# Side-chain swaps in a minibinder against a DUF1667 protein

The target is a DUF1667 domain-containing protein from Coriobacteriia, and the sequence used here may be one domain of it. Its site combines an exposed strand, the face of a neighbouring helix and nearby loops.

Target sequence: MQFATDIAAYTCICCPLGCRIEVALDENGQVSEVSGYTCKRGADYAAQEAVAPERMVTAVLCVSGCLEPVSVKTQRPVPKAAMKDVLAAVAALRLDAPVAAGDVLIEDVCGTGVAVVATKSVC

Starting minibinder, 68 residues: PPYYFYSELGGDKKGEIYRNIAVAALSLGQQLTFIEDKYGRVEVYTPSKQPLSKEQIEEIWQEYLRRQ

Folding the sequences together gives this model.
């Protein structure tokens, strides 16, 4: 195949070389090729990440009635495919004092099954 | 201070770095969001969902310092 439908790239951190690993995905999102690795562990991790990439999301938000802003995060990693919607939902949060650490601010962000929680108490 | 962080699983120093940058941006009217992969690489986004370059992050930090 002269090209793949999509190519995902990583900088490998499984060894000191920091290889750039490219994973080619076919039309169905399946791995068709892995290249650029120096070690098998890097190739295996890159292939796995290309299929189901996930990210933690963290933000610092203003709180009405409080001078101190609050940090919030997703309780678990969310799928990268949902990231555009998750970023929008977090940016749209409007919080009123007081906020307690552990407060669930969004119970199921964007249908991911993941909560967004406060990580500190303010006011 | 580096803008590409390793995630050392919730270390207090990592949280302080993220918070300092985020507080600096808020003081300039910008709300930042941080996206971290399982290898500890962090990307920083604005509300418009554009990733910030290293240079843009540094400018936020320098402007914050000028205002102190």
């Amino acid at each position: 195949m002269q090209f793949a439908t999509d190519i995902a790239a990583y900088t490998c951190i499984c060894c000191p070389l920091g290889c750039r690993i490219e994973v080619a995905l076919d039309e169905n999102g399946q791995v068709s090729e892995v290249s650029g690795y120096t070690c098998k562990r890097g190739a295996d991790y890159a292939a796995q990440e290309a299929v189901a990439p996930e990210r933690m999301v963290t933000a610092v938000l203003c709180v009405s009635g409080c001078l101190e802003p609050v940090s919030v995060k997703t309780q678990r990693p969310v799928p990268k495919a949902a990231m555009k919607d998750v970023l929008a939902a977090v940016a749209a949060l409007r919080l009123d004092a007081p906020v307690a650490a552990g407060d669930v601010l969004i119970e199921d962000v964007c249908g991911t099954g993941v909560a967004v929680v406060a990580t500190k108490s303010v006011c | 201070p580096p803008y590409y962080f390793y995630s050392e699983l919730g270390g207090d120093k990592k949280g302080e770095i993220y918070r300092n940058i985020a507080v600096a941006a808020l003081s300039l009217g910008q709300q930042l969001t941080f996206i971290e992969d399982k290898y500890g690489r962090v990307e920083v986004y604005t509300p418009s969902k554009q990733p910030l370059s290293k240079e843009q992050i540094e400018e936020i930090w320098q402007e914050y310092l000028r205002r102190q």

All structures and binding outcomes here are computed predictions, untested by experiment.

In the starting model, the binder's first strand pairs with the target's strand through backbone hydrogen bonds, from binder F34 to target T58 and from binder E36 to target M56. The binder's first helix lies over target V60, C62 and P69. Each variant carries one swap and is compared with the parent, meaning the best design so far.

## The first strand and the loop leading into it

I35N, in the binder's first strand, is predicted to be strongly deleterious. The parent's isoleucine rests against target R55, M83 and L87, whereas the asparagine variant cannot be placed reliably on the target. A polar amide is probably a poor partner for methionine and leucine, and asparagine is also less suited to a strand.

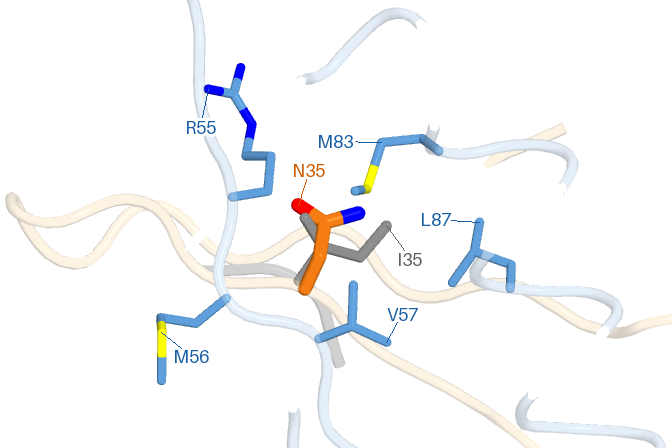
I35N near target R55, M83 and L87, with the old side chain in gray, the new one in orange and target residues in blue. Only one of the repeated predictions is pictured each time, with dashes for its possible hydrogen bonds; a bond that most other predictions lack is treated as absent in the text.

I35E also makes the binder far less likely to bind, by the model. Glutamate could in principle pair with target R55, but no dependable complex emerges. The likely cost is burying a charge beside target M83 and L87, where isoleucine supplies hydrocarbon.

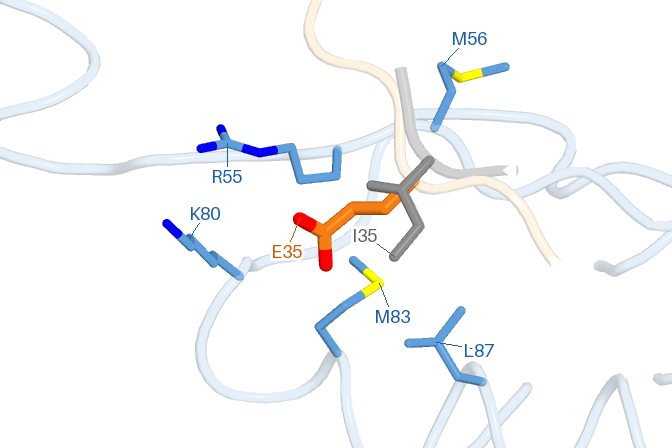
I35E, with target R55, K80, M83 and L87.

L32P, in the loop just before the strand, underperforms badly in silico. The leucine only grazes target A59 and V60, so lost contact hardly explains why the variant has no clear binding position. Proline may restrict the backbone where it needs to enter the strand.

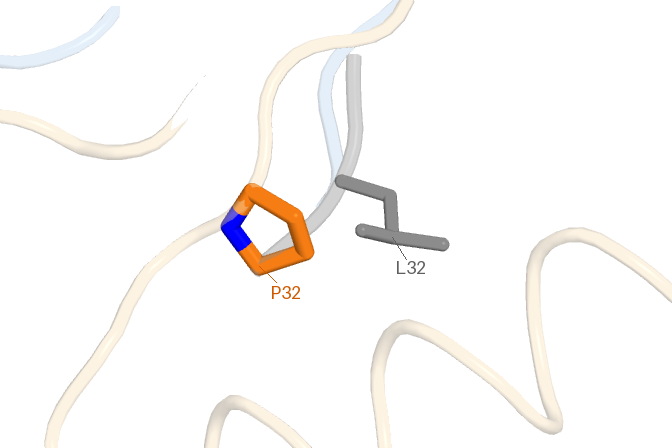
L32P, with no target residue close enough to be drawn.

## The first helix and the strand beside it

With L26F, the binder is predicted to bind more weakly. L26 projects from the first helix onto a nonpolar patch formed by target V60, C62 and P69. Phenylalanine keeps that chemistry, yet the docking becomes uncertain, which suggests that the ring is too large or rigid for the space.

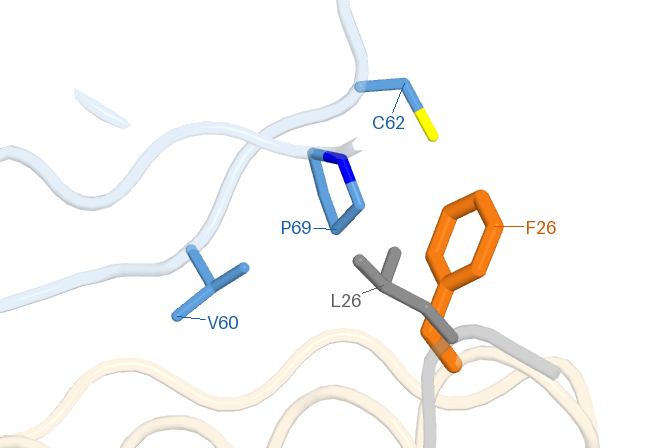
L26F laid onto the parent's pose, with target V60, C62 and P69.

The strand swap F34S is predicted to be damaging. F34 meets target T58 through both its side chain and a backbone hydrogen bond, and with serine the model settles on no trustworthy arrangement. Serine has the same backbone groups, so the loss probably reflects the missing ring or a weaker preference for strand geometry.

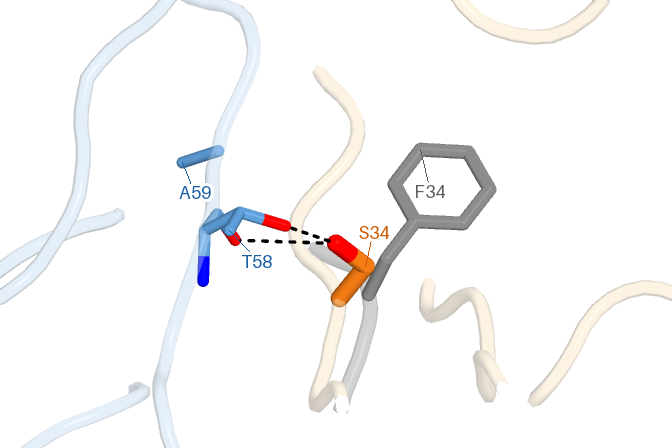
F34S beside target T58 and A59.

Back in the connecting loop, L32Y is much less likely to bind, by the model. Leucine's glancing contact with target A59 and V60 gives way to an unresolved complex. Since both proline and tyrosine fare poorly, L32 may help shape the binder itself, although the target contacts cannot establish this.

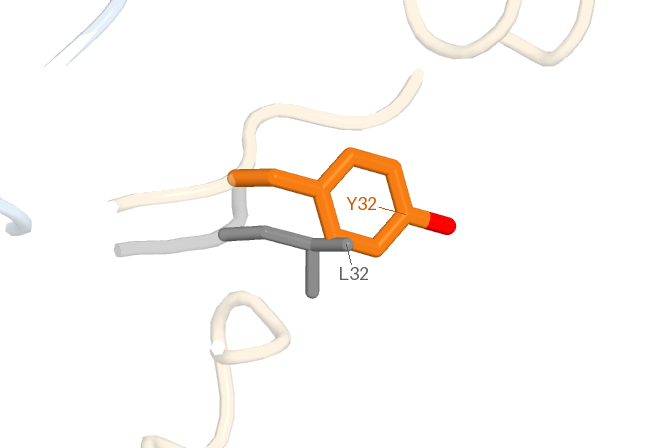
L32Y, with no target residue within drawing range.

Q31F, in the same loop, underperforms the parent in silico. Glutamine lies against target L61, while the phenylalanine variant has no reliable placement. A nearby leucine might seem to invite a hydrophobic partner, but this loop position may need a slimmer, more polar side chain.

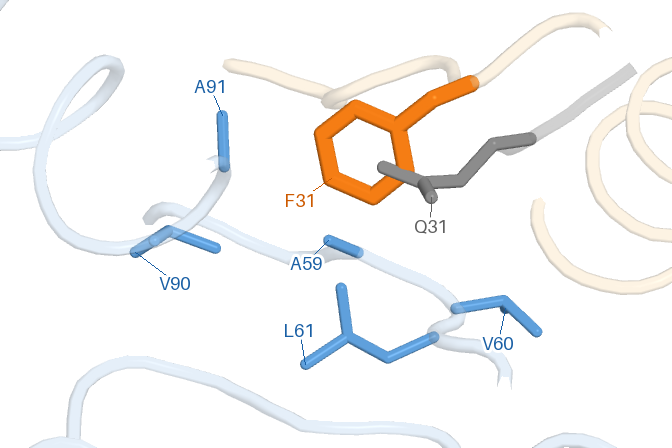
Q31F near target V60, L61, V90 and A91.

The helix swap L26K is predicted to weaken binding greatly. Leucine's fit against target V60, C62 and P69 is replaced by no convincing interface. Lysine would bring a charge onto a patch with nothing to balance it, plausibly a greater penalty than phenylalanine's extra bulk.

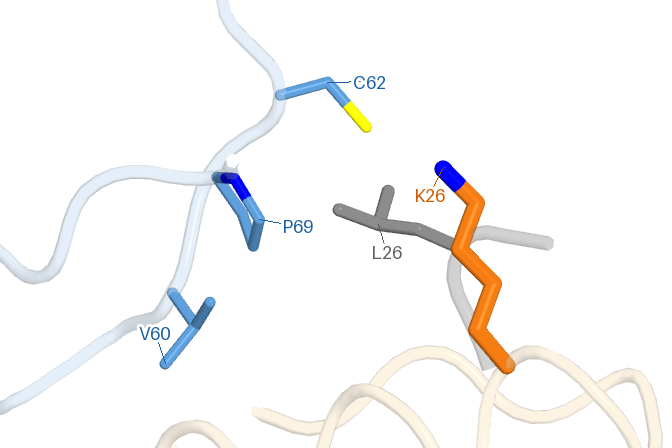
L26K, with target V60, C62 and P69.

L26P is predicted to be deleterious too, though less severely than the lysine swap. The model again cannot position the binder with confidence. Proline probably disturbs the helix and covers less of the patch around target V60 than leucine does.

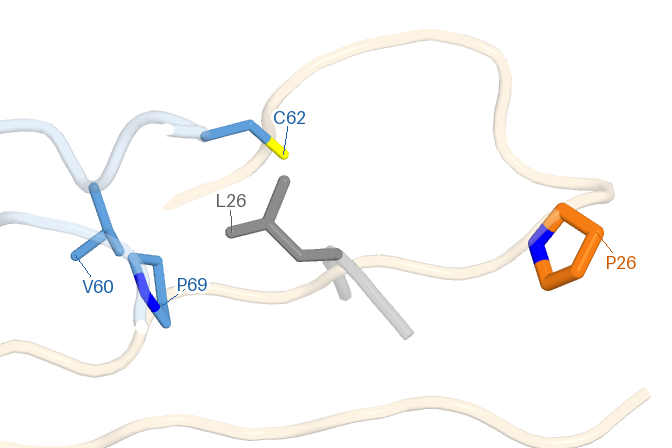
L26P overlaid on the parent's pose, beside target V60, C62 and P69.

F34G leaves the binder less likely to bind, by the model. The side chain that lay against target T58 is gone, and the bound arrangement is uncertain. As with serine, a small, flexible residue seems unable to support the strand pairing. The starting design is still the parent.

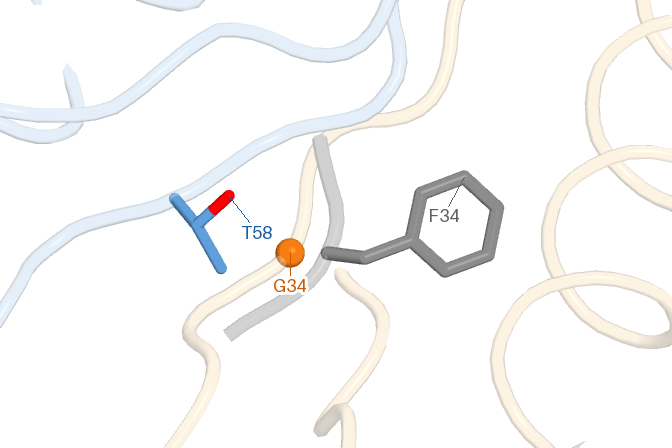
F34G next to target T58.

## The strand face toward the target helix

T33L outperforms the parent by a wide margin in silico. Threonine in this first-strand position touches target A59 and L87, and leucine keeps both while extending to V90 and A91. The longer nonpolar side chain appears to fill the space between the target's strand and helix more completely.

Elsewhere, binder K38 gains a hydrogen bond to target Q48 and binder P47 meets target A91, while binder Q31 draws away from target L61. T33L is carried forward in the new parent.

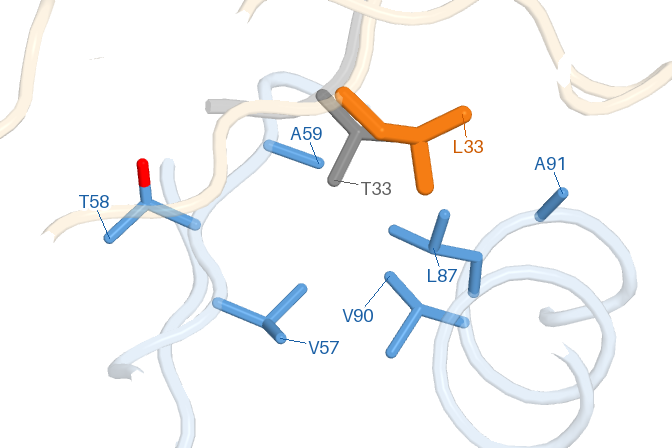
T33L among target A59, L87, V90 and A91.

## The edges of the interface

I17V, in the first helix, is predicted to be neutral. Neither isoleucine nor valine makes lasting contact with the target, so trimming a carbon here has little apparent bearing on the interface. The parent keeps I17.

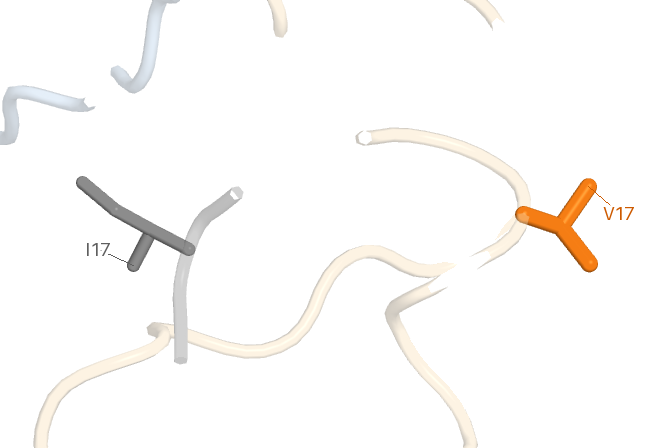
I17V, with the parent laid onto the variant's pose and no target residue near enough to draw.

The loop swap K38E is predicted to be highly damaging. Lysine lies against target Q48 and hydrogen-bonds to it, whereas glutamate finds no consistent partner. The binder shifts, and its R41 loses a hydrogen bond to target Y45 and a salt bridge with target E49. A negative charge may be unwelcome near this part of the target, which includes the acidic E49.

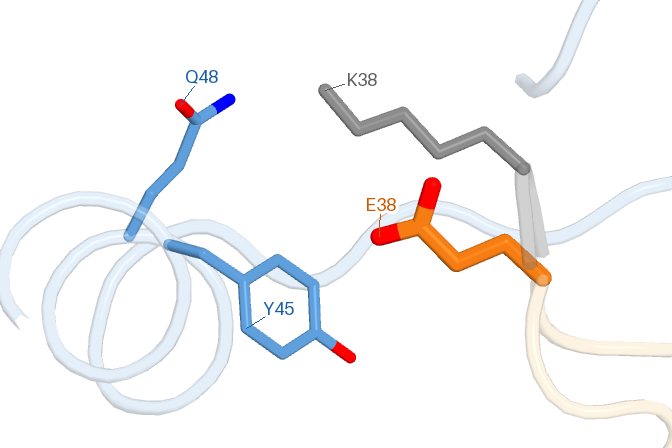
K38E, with target Y45 and Q48.

K49R, in a later binder loop, is predicted to be tolerated, with no clear gain. Arginine keeps lysine's contact with target K84 and adds L87, but brings its positive charge close to that of K84. The hydrogen bond from binder K38 to target Q48 and the salt bridge from binder R41 to target E49 disappear, as does a like-charge approach of binder R41 to target R55. These changes may roughly cancel, and the swap is not kept.

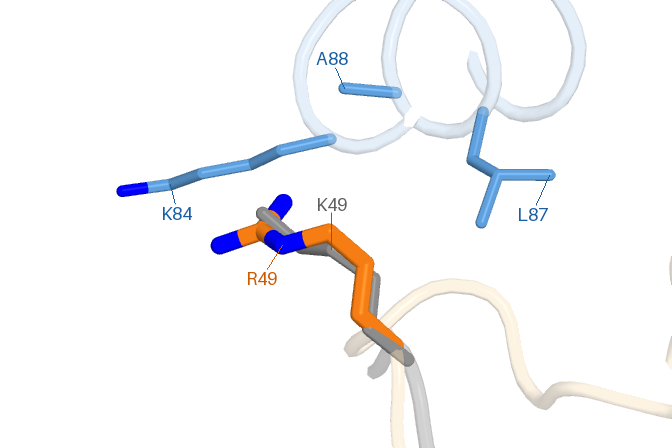
K49R near target K84, L87 and A88.

## The centre of the paired strand

With I35T, the binder is predicted to bind more tightly. Threonine keeps isoleucine's contacts with target M83 and L87 and gives up the one with R55. The binder shifts, and Y45 on its second strand now reaches target M83. Unlike asparagine and glutamate, which were tried before T33L, threonine shares isoleucine's branching at the beta carbon, so a compact, strand-favoring shape may be what counts.

This variant also loses the bonds from binder K38 to target Q48 and from binder R41 to target E49. That suggests K38E suffers from more than the loss of those bonds. I35T joins T33L in the parent.

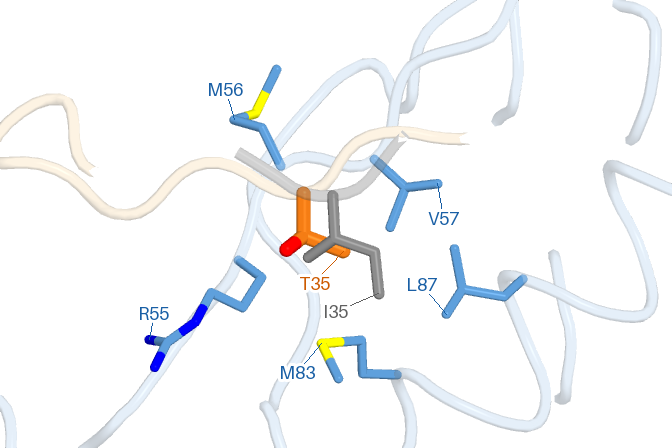
I35T, with target R55, M83 and L87.

T35Y underperforms this new parent sharply in silico. Threonine tucks against target M83 and L87, but tyrosine yields no credible docked structure. Its large ring probably crowds a position that accommodates the smaller threonine and isoleucine.

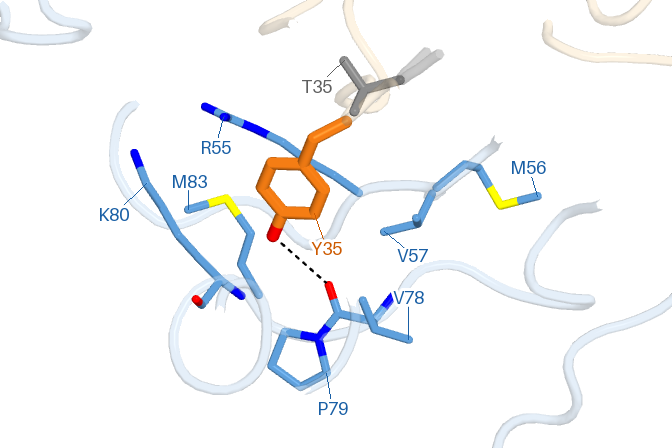
T35Y near target R55, V57, V78, K80 and M83.

L33M is less likely to bind than the parent, by the model. Methionine reaches the same target residues, A59, L87, V90 and A91, and binder K49 even gains contact with target A88. The contacts therefore do not explain the result, though the more flexible methionine may cost more to hold in place.

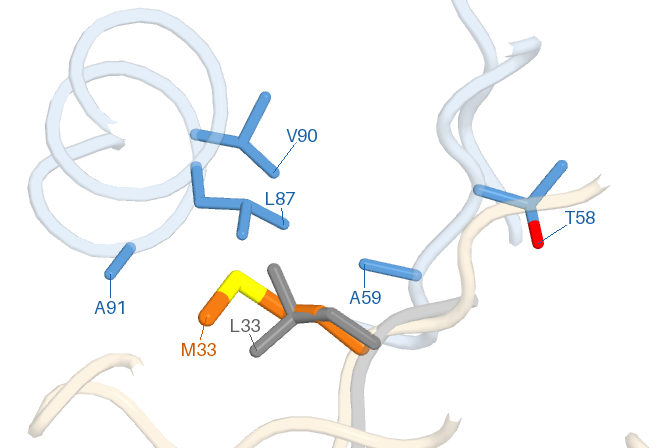
L33M among target A59, L87, V90 and A91.

## The loops flanking the first helix

E8W performs on a par with the parent in silico. The glutamate sits in a binder loop with no persistent target contact, and tryptophan merely brushes target R41. A large ring seems to add little so far out, and E8 stays.

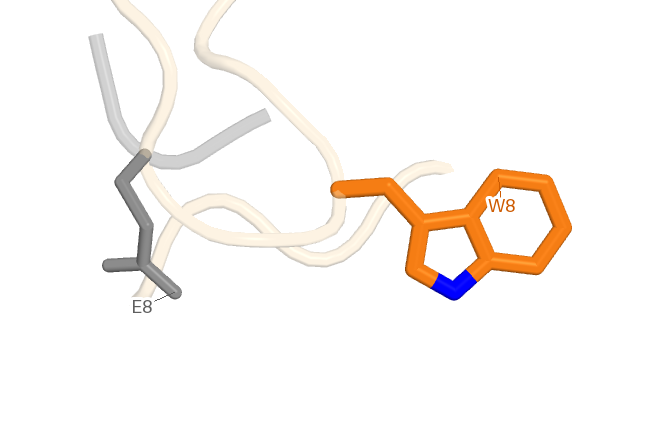
E8W, with the parent superimposed on the variant's pose and no target residue close enough to show.

Q31Y is predicted to bind more weakly. In this parent, glutamine only skims target V60, L61 and A91. Tyrosine makes fuller contact with L61, but the binder moves, separating its T35 from target L87 and its D37 from target R55. Together with Q31F, this suggests that an aromatic ring here interferes with the seating of the strand. The parent retains Q31.

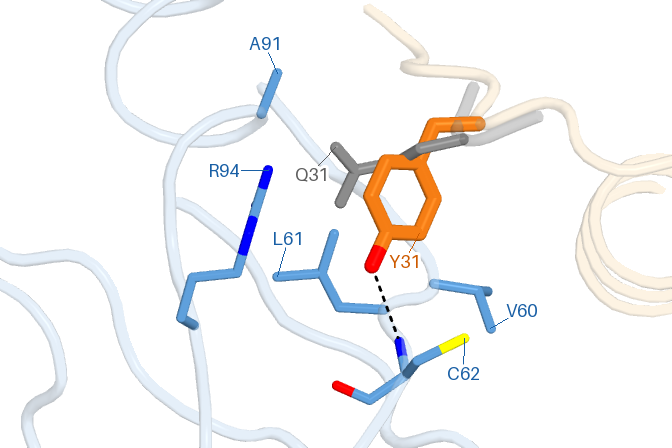
Q31Y, with target V60, L61, C62, A91 and R94.

## The whole interface

The best design carries T33L and I35T. It far outperforms the start in silico, and its interface is modelled with confidence.

Final sequence: PPYYFYSELGGDKKGEIYRNIAVAALSLGQQLLFTEDKYGRVEVYTPSKQPLSKEQIEEIWQEYLRRQ

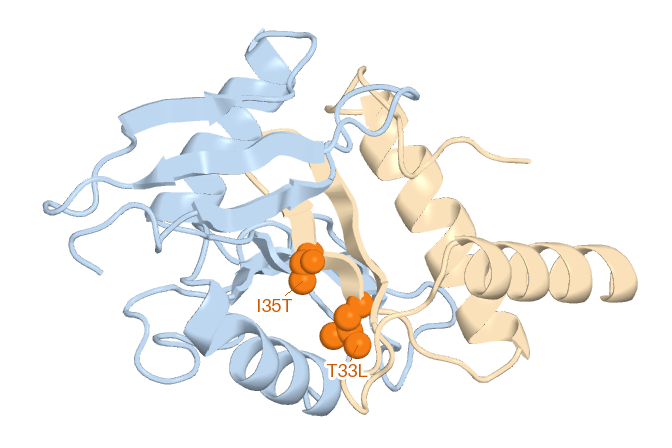
The final complex, with the target in pale blue, the binder in pale orange and the side chains changed by T33L and I35T as orange spheres.

The predictions favor a binder strand that pairs with target M56 and T58 and presents well-fitted side chains to the target helix. At binder position 33, leucine does better than threonine or methionine, spanning target A59, L87, V90 and A91. Position 35 favors a compact beta-branched residue against target M83 and L87, with threonine ahead of isoleucine. Between them, phenylalanine at 34 is preferred to serine or glycine.

On the binder helix, leucine at 26 best suits the patch of target V60, C62 and P69. Binder A22, D37, Y39, Y45 and P47 also touch the target, but no swap tests their importance.

The predictions argue against charge, an aromatic ring or proline at binder position 26, aromatic rings at 31, proline or tyrosine at 32, asparagine, glutamate or tyrosine at 35, and glutamate at 38. The swaps at 8, 17 and 49 make little difference. Overall, the model favors side chains whose size and shape fit the central nonpolar surface while leaving the strand pairing intact.